# Side-chain swaps in a minibinder against a bacterial acetyl esterase/lipase

The target is a bacterial acetyl esterase/lipase, and the binder is a 68-residue minibinder.

Target sequence: MAKAEKNALYDMGGKIAASLASNPNMGLDSLRLLLEDLQSLSAEPTDVTYEEVDAGGIHAIWARPTGAAKDRVIVYTHGGGFVTNSAASHRKVAAHLAKQAGVLALVIDYRLAPENPFPAQIEDAIKVHEWLRKQGFKPEATAHAGDSAGGNLALSSALKMRELKMPLPAAIVTFSPWLDMESNGKSFQTNAESDVFIRRETSVMMAGLYVGSASRTNPLANPLHADLKGLPPLFVAVGDAEVLEDDARQIVEKARAAGVDATLEFGPGQQHVYPFMAGRSRAADTTLANAGKWLRRQLKVG

Starting binder: SLEKMYAYYPVLLEVLQEEGVPKEQIRQAVYILFNVPAESHPELFARLRSIGIPEEAIRKLAERFERI

Modelled complex:
């Protein structure tokens, strides 16, 4: 029986949910402003410098931990249901991961739905990879990472690269990946009371905004419907109190069945994207350390 | 809202694409749909006109929305 831990993420998730409930006609601009504040959950990482860049037409933020290998990069795709958030709101969690792995992170501002529905986000990720190649980064020196919707994009961009016969990244890390655009996971029922942030009806609505006129089972929008054969090693972490628990379980099961090296880590009692509490939560720090150590091996860092 | 997402948004995309509306104006139209109150079709259409959506497209939208 998953019991929710009452921590800063639990409290903020509850406050966001209350704000949405009291403002049912909230417009898109207000929603985006509200969700941008999620970045306050993360402690500022020490010994990291940041630089804004145009990565092949895509605005992005470099996070450079002191002493990091300069020829290794995590391409970080942020969460926010494909509708909210930014590179800025996720630069800290990306930097914490990069610091643990001893590599650079590039946090990208991919185009958002509903103005830019699927597959715009995948197209932007591909442009960033083409730009990184021109900057001298080898494919085996790159990894994908992302949370929630960004975890989906970390997977779907690799699936698209495989379709295009592009060299794949060495590894994929996802935190609380949001994968099923139909929201059919059983944890939407079993964790309905323990998850203070996500409701099934909200998940279904956000998925509709993302997929636009495409099918909710299109394998590039919904990786649980994809053939995963040949994907790089996969690390998945998820809170066992969140409604997306079963998305994480299913993708790891599917990856393993396809011969992909896949690791699943649970955050006991944790809410959606608990690694956001980096520097302020033992659960967040443990998962980031484990993911970073795993990435260090996959990227062959020192 | 659910009504905007399931009923109006797909119709908006379909009509504007069929009428050859440039991608940038379609993006602006989608933004307007999700920031105008759901009950205010005249406000929606006024704002669509103000960004240059052709009257033929607006007439088709009005016709399709009436059936919702």
């Amino acid at each position: 029986m998953a019991k929710a831990e009452k921590n800063a993420l639990y409290d903020m998730g509850g406050k966001i949910a209350a704000s949405l409930a009291s403002n049912p006609n909230m417009g898109l601009d207000s929603l985006r402003l509200l969700l941008e504040d999620l970045q306050s959950l993360s402690a500022e990482p020490t010994d990291v410098t940041y630089e804004e860049v145009d990565a092949g037409g895509i605005h992005a933020i470099w996070a450079r931990p002191t002493g990091a290998a300069k020829d290794r990069v995590i391409v970080y795709t942020h969460g926010g249901g494909f509708v909210t958030n930014s590179a800025a709101s996720h630069r800290k969690v990306a930097a914490h991961l990069a610091k643990q792995a001893g590599v650079l992170a590039l946090v990208i501002d991919y185009r958002l739905a509903p103005e830019n529905p699927f597959p715009a986000q995948i197209e932007d990720a591909i442009k960033v990879h083409e730009w990184l190649r021109k900057q001298g980064f080898k494919p085996e020196a790159t990894a994908h990472a992302g949370d929630s919707a960004g975890g989906n994009l970390a997977l779907s961009s690799a699936l698209k690269m495989r379709e295009l016969k592009m060299p794949l990244p060495a590894a994929i890390v996802t935190f609380s990946p949001w994968l099923d655009m139909e929201s059919n996971g059983k944890s939407f029922q079993t964790n309905a009371e323990s998850d203070v942030f996500i409701r099934r009806e909200t998940s279904v609505m956000m998925a509709g905004l993302y997929v636009g006129s495409a099918s909710r089972t299109n394998p590039l929008a919904n990786p649980l419907h994809a053939d995963l054969k040949g994907l790089p090693p996969l690390f998945v972490a998820v809170g066992d109190a969140e409604v997306l628990e079963d998305d994480a379980r299913q993708i790891v099961e599917k990856a393993r069945a396809a011969g992909v090296d896949a690791t699943l880590e649970f955050g006991p009692g944790q809410q959606h994207v608990y690694p956001f509490m980096a520097g302020r939560s033992r659960a967040a720090d443990t998962t980031l350390a484990n993911a970073g150590k795993w990435l260090r091996r996959q990227l062959k860092v020192g | 809202s659910l009504e905007k997402m399931y009923a109006y948004y797909p119709v908006l995309l379909e009509v504007l694409q069929e009428e050859g509306v440039p991608k940038e104006q379609i993006r602006q139209a989608v933004y307007i749909l999700f920031n105008v109150p759901a009950e205010s079709h005249p406000e929606l259409f006024a704002r669509l006109r103000s960004i240059g959506i052709p009257e033929e497209a607006i007439r088709k939208l009005a016709e399709r929305f009436e059936r919702i």

The site on the target combines nonpolar helix residues, including Leu28, Leu31, Met205 and Leu209, with loops around Met26, Pro114 and Gly212. All structures and binding changes here come from computation, with no measurement to confirm them. Each design is compared with the parent sequence, meaning the best one up to that point.

## V30T

Per the model, V30T moves binding neither up nor down. Val30, on the binder's second helix, rests against the target's Pro114 and Glu115, and threonine keeps both contacts. The two side chains have nearly the same branched shape, which may matter more here than polarity. The swap is not kept.

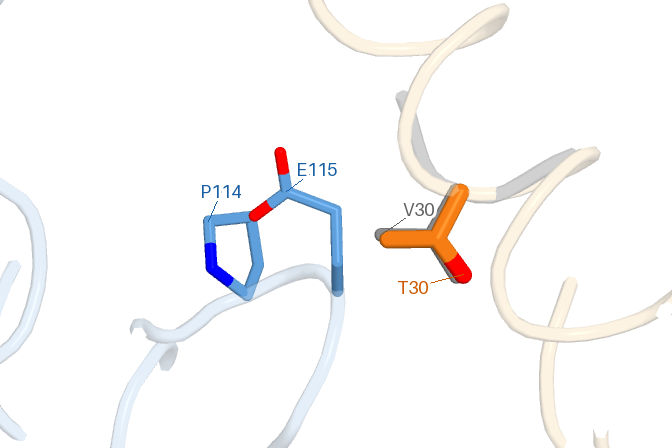
V30T, with the old side chain in gray, the new one in orange, and target residues Pro114 and Glu115 in blue. Only one of the repeated predictions is pictured each time, with dashes for its possible hydrogen bonds; only those that persist from model to model count as bonds in the text.

## Y6F

With Y6F, predicted binding holds steady. Tyr6, on the binder's first helix, only grazes the target's Val204, Met205 and Arg216. Phenylalanine, lacking the hydroxyl, settles against target Met205 and Gly208, but binder Met5 loses contact with target Met205 and Leu209. The gain and loss may cancel, and Tyr6 stays.

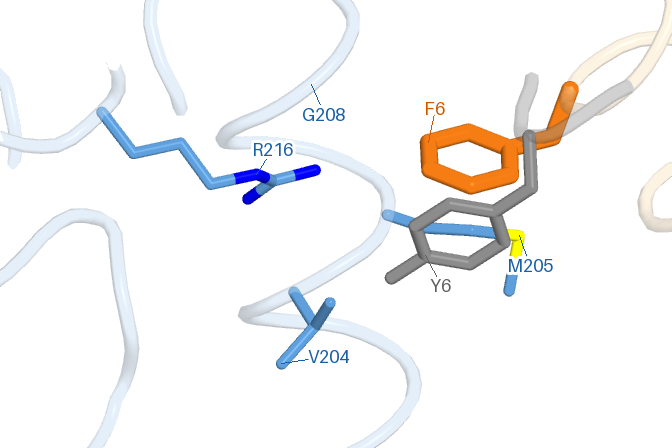
Y6F near target Val204, Met205, Gly208 and Arg216, with the old binder overlaid on the new pose.

## F34K

Carrying F34K, the binder is predicted to interact far more weakly than the parent sequence does. Phe34, on the binder's second helix, lies against the target's Pro114 and Leu209. The variant cannot be placed reliably, so its contacts are unknown, but a charged amine is probably a poor substitute for a ring on this nonpolar patch. The swap is dropped.

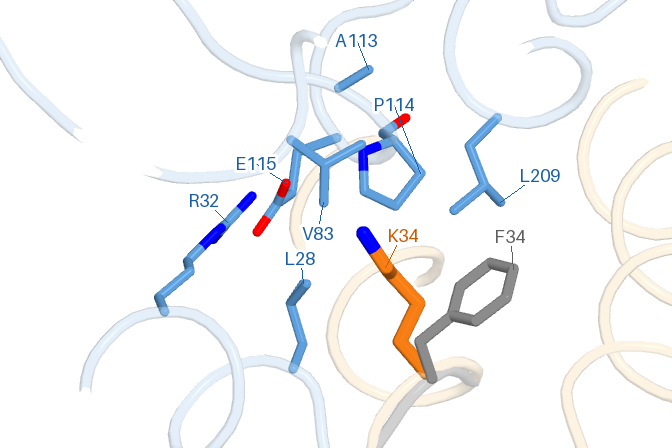
F34K overlaid on the earlier design's pose, among target residues including Leu28, Pro114, Glu115 and Leu209.

## M5F and Q17G

After M5F and Q17G, the modelled interface is less stable. Both sit on the binder's first helix, where Met5 touches target Met205, Gly208 and Leu209, while Gln17 has no consistent partner. No dependable pose emerges for the variant. A rigid ring might fit worse than flexible methionine, or glycine might loosen the helix, but the effects cannot be separated. Neither swap is kept.

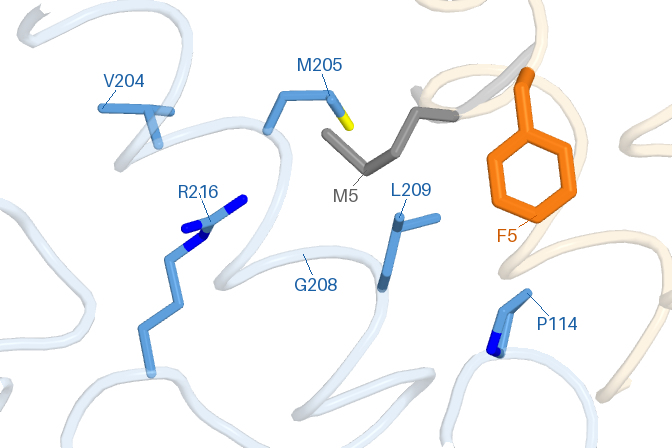
M5F with nearby target residues, including Met205, Gly208 and Leu209.

## L2W

Introduced into the binder, L2W gives a greatly improved predicted affinity. Leu2, at the start of the binder's first helix, reaches only the target's Met205. Tryptophan keeps that contact, extends to target Leu28 and Leu31, and hydrogen bonds to the backbone of target Met26. Meanwhile, binder Tyr6 takes over from Met5 against target Met205 and Leu209.

An indole offers a broad nonpolar face together with an NH donor, which seems well suited to leucines lying beside an accessible loop backbone. This design becomes the parent sequence.

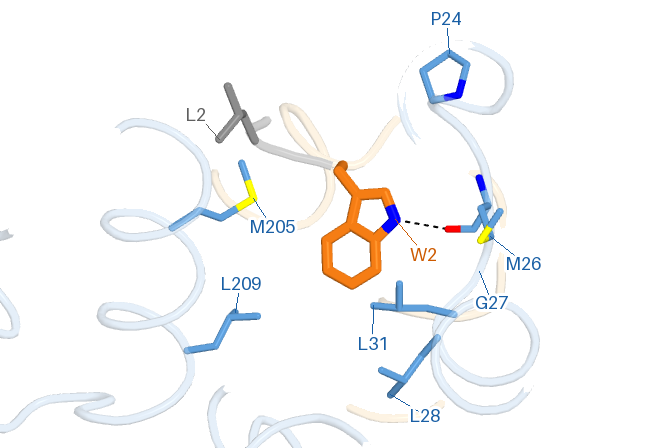
L2W near target Met26, Leu28, Leu31 and Met205, with the old binder overlaid on the new pose.

## V30I and F34M

If you make V30I and F34M in this binder, predicted binding goes down. Binder Ile30 retains target Pro114 but loses Glu115. Met34 keeps phenylalanine's contacts with target Leu28, Pro114 and Leu209, including a backbone-to-backbone hydrogen bond with Leu28. Elsewhere, binder Trp2 and Tyr6 lose target Leu28 and Leu209, respectively. The altered shapes may shift how the binder sits, though neither swap can be blamed alone. Both are dropped.

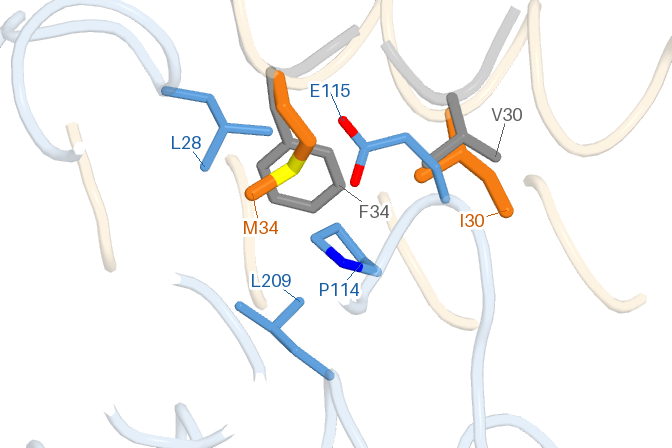
V30I and F34M with target Leu28, Pro114, Glu115 and Leu209.

## R27H

Per the model, binding after R27H moves downward. In the parent sequence, Arg27 on the second helix leans on the target's Glu115. Histidine preserves that contact and adds a hydrogen bond to the same residue's backbone, so the contacts do not explain the decline. The parent sequence is unchanged.

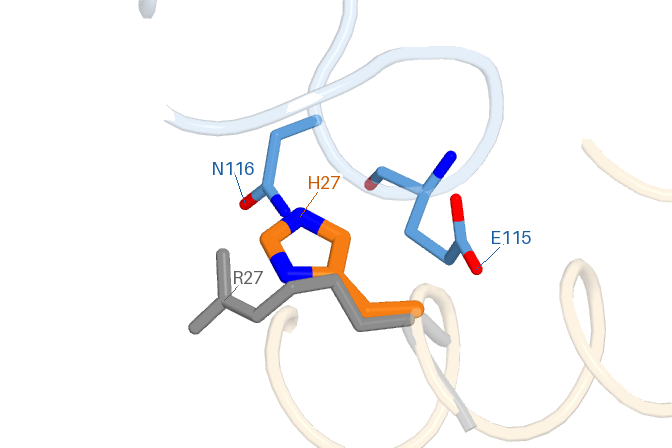
R27H beside target Glu115 and Asn116.

## R27S

With R27S, computed binding improves. Binder Ser27 still touches the target's Glu115, as arginine does, and adds hydrogen bonds to the Glu115 backbone and to target Asn116. Histidine also reaches that backbone, so that bond alone cannot account for the gain. A small hydroxyl side chain may simply fit this loop better than a ring or a long, flexible cation. R27S joins L2W in the parent sequence.

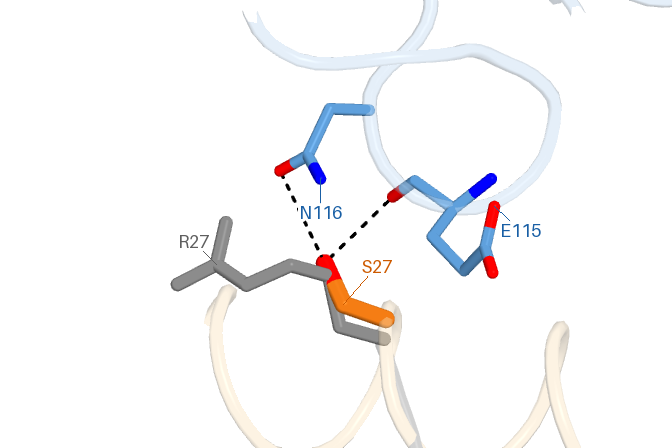
R27S beside target Glu115 and Asn116.

## W2Y

Carrying W2Y, the binder forms a far weaker predicted interaction than the parent sequence. Binder Trp2 bonds to the target's Met26 backbone and lies against its Leu28 and Leu31, whereas tyrosine finds no lasting contact. The binder's Tyr6 and Tyr9 lose contacts too. An aromatic ring with a donor is apparently insufficient without the indole's size and geometry. Trp2 stays.

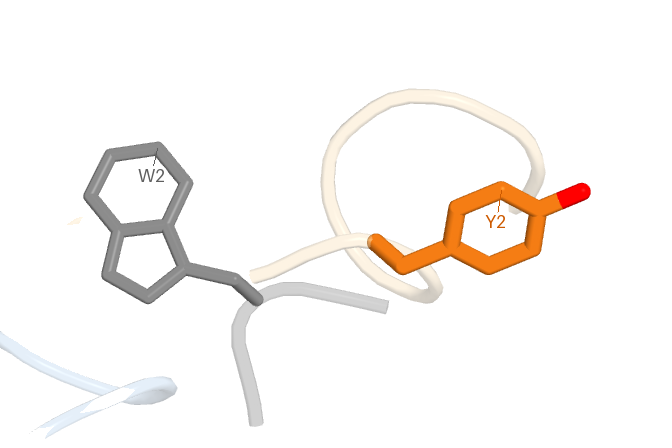
W2Y, with the old binder overlaid on the new pose and no target residue near enough to draw.

## Y9V and S27R

After Y9V and S27R, the interface is expected to be much less stable. Tyr9, on the binder's first helix, contacts target Pro114, Leu209 and Gly212 and hydrogen bonds to the backbones of the first two. The variant has no trustworthy pose, but valine lacks both the reach and the hydroxyl for that bridge. S27R also undoes a favorable swap beside target Glu115 and Asn116, so both changes may contribute. Neither is kept.

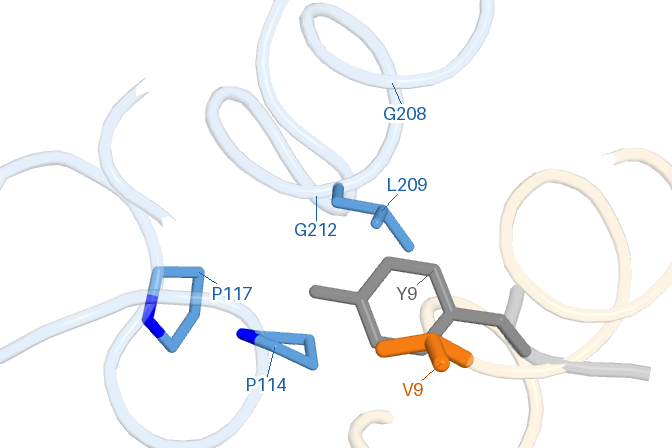
Y9V with target Pro114, Pro117, Gly208, Leu209 and Gly212.

## N35F

Introducing N35F severely compromises predicted affinity. Asn35, on the binder's second helix, nestles against the target's Leu28 and Asp29 and hydrogen bonds to their backbones. Phenylalanine's side chain cannot make those bonds and needs more room. That is a likely cause, although the variant's placement is too uncertain to check. Asn35 stays.

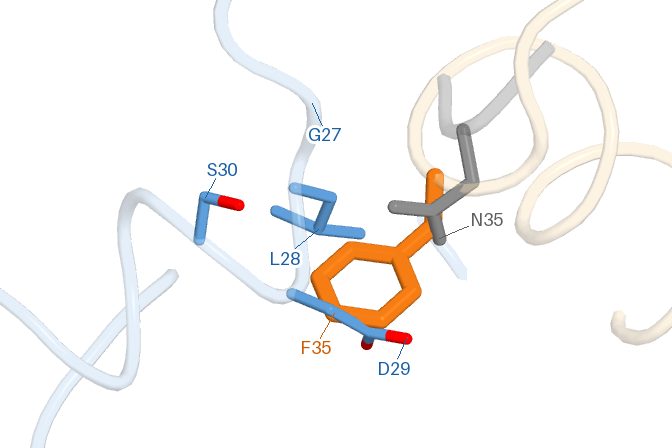
N35F overlaid on the earlier design's pose, with target Gly27, Leu28, Asp29 and Ser30.

## Q17T and F34L

If you make Q17T and F34L, modelled binding goes down sharply. Binder Gln17 only brushes the target's Ser213, and threonine has no regular partner. Leu34 keeps phenylalanine's target partners, Leu28, Pro114 and Leu209. However, binder Trp2 loses its bond to target Met26, and binder Tyr6 leaves target Gly208 and Leu209. New contacts from the binder's Ser1 and Tyr31 apparently fail to compensate. This pair alone cannot show which swap is responsible, and both are dropped.

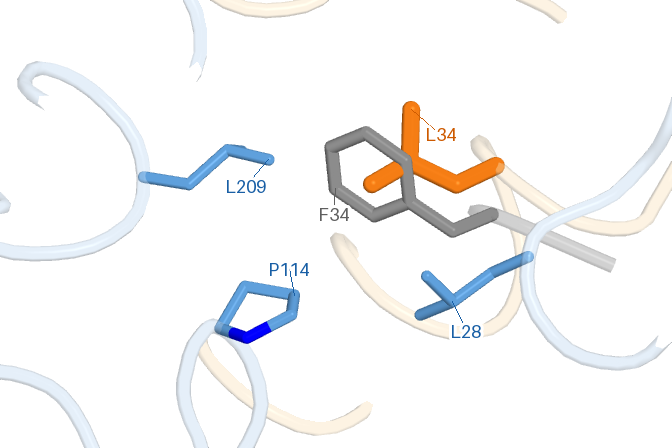
F34L with target Leu28, Pro114 and Leu209.

## L13T

Per the model, L13T leaves binding about where it is. Leu13, on the binder's first helix, touches the target's Gly212, and threonine gives that up. Binder Tyr9 also loses Gly212, and binder Ser27 loses its bond to target Asn116, suggesting that none of these contacts is essential. The parent sequence keeps Leu13.

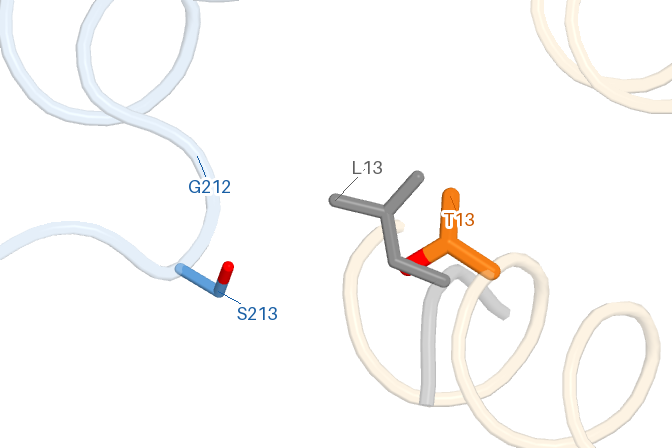
L13T beside target Gly212 and Ser213.

## F34L

With F34L alone, predicted binding weakens greatly. Binder Leu34 holds on to target Leu28 and Pro114 but misses Leu209. Binder Tyr6 also loses Leu209, while Trp2 trades target Met26 and Leu28 for Met205.

F34L is therefore enough for a large predicted loss without Q17T. Methionine and leucine at position 34 both come with lost contacts at binder Trp2 and Tyr6, so the phenyl ring may help seat the first helix as well. Phe34 stays.

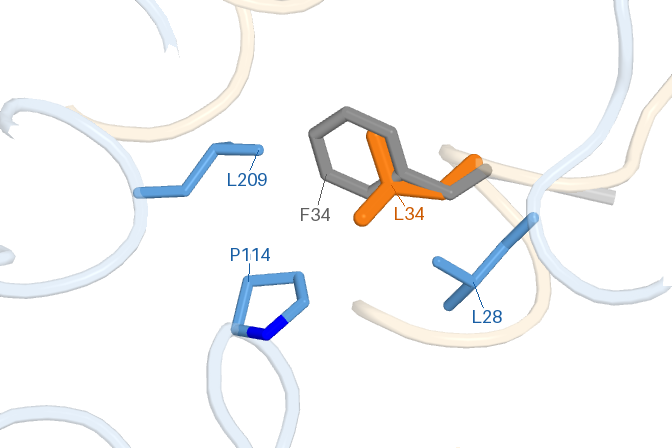
The single swap F34L with target Leu28, Pro114 and Leu209.

## W2M and V36E

Carrying W2M and V36E, the binder is expected to hold the target far more weakly than the parent sequence does. Methionine merely skims target Pro24 and Met26, giving up tryptophan's hydrogen bond and leucine contacts. Binder Phe34 also loses its backbone bond to target Leu28. Position 36, in a binder loop, makes no persistent contact as either residue. W2M is thus the likelier cause, though it is not tested alone. Neither swap is kept.

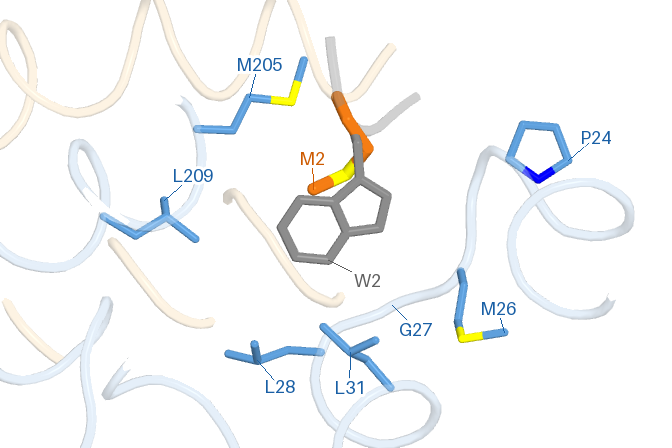
W2M among target residues including Pro24, Met26, Leu28 and Leu31.

## E3M and M5R

After E3M and M5R, the modelled interface is more stable. On the binder's first helix, Glu3 has no consistent target contact, and its replacement only brushes target Met205. Binder Met5 just grazes target Met26 in the parent sequence, whereas arginine hydrogen bonds to that residue's backbone. A long side chain tipped with donors suits an exposed loop, so this bond is a plausible explanation, but E3M may contribute too. Both swaps enter the parent sequence.

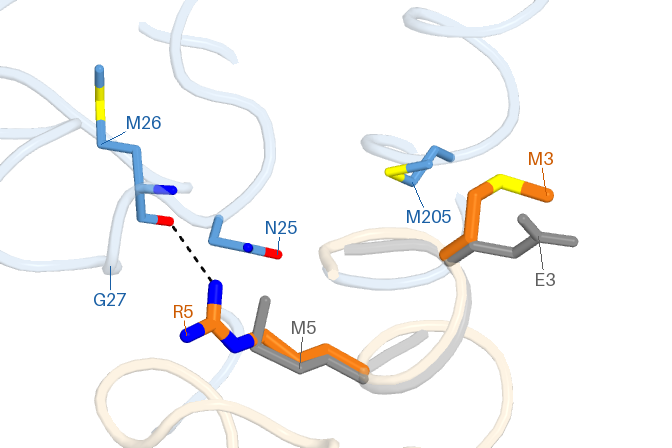
E3M and M5R with target Asn25, Met26, Gly27 and Met205.

## Q17V and E39K

Introduced together, Q17V and E39K lower the predicted affinity. The binder's Gln17 and loop residue Glu39 lightly touch target Ser213 and Asn25, respectively, and neither replacement holds a contact. Binder Leu13 also loses target Gly212, but that loss is tolerated in L13T, so the contacts explain little. Valine's weaker helix preference or the charge reversal could be involved. Both swaps are dropped.

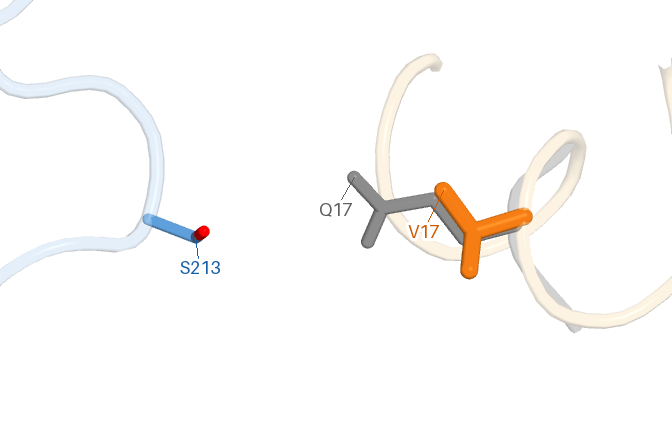
Q17V beside target Ser213.

## The design with L2W, E3M, M5R and R27S

The best design overall carries L2W, E3M, M5R and R27S. It is predicted to bind far better than the starting binder, and its interface is modelled with confidence.

Final binder: SWMKRYAYYPVLLEVLQEEGVPKEQISQAVYILFNVPAESHPELFARLRSIGIPEEAIRKLAERFERI

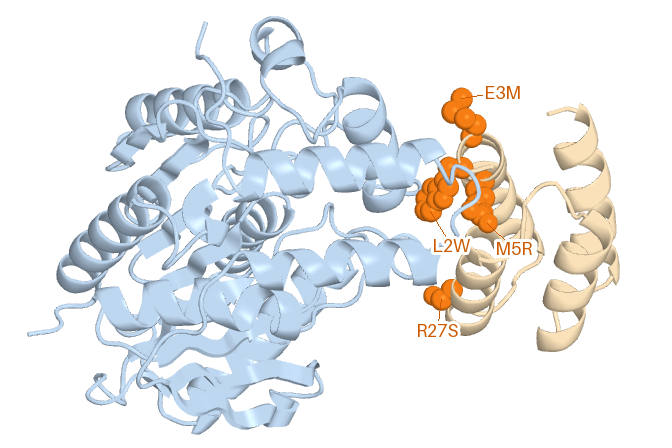
The whole final complex, with the target in pale blue, the binder in pale orange and the side chains that differ from the start as orange spheres.

## What this target wants from a binder

The predictions favor aromatic side chains on the target's nonpolar patches, supported by hydrogen bonds to its backbone. The clearest preferences are binder Trp2, which covers target Leu28, Leu31 and Met205 while bonding to Met26, and binder Phe34, which spans target Leu28, Pro114 and Leu209. Binder Tyr9 bridges target Pro114 and Leu209 and looks important too, although its only replacement comes in a pair.

Around this core, the model favors compact polar residues: binder Ser27 against target Glu115 and Asn116, and binder Asn35 against the backbone of target Leu28 and Asp29. The binder's Met3 and Arg5 are favored together, with the arginine reaching the target's Met26 backbone. Binder positions 6, 13 and 30 each tolerate the single swap tried there.

The predictions argue against tyrosine at binder position 2, leucine or lysine at 34, phenylalanine at 35, and histidine or arginine at 27. Methionine at 2 or 34 also looks unfavorable, though that evidence comes only from paired swaps.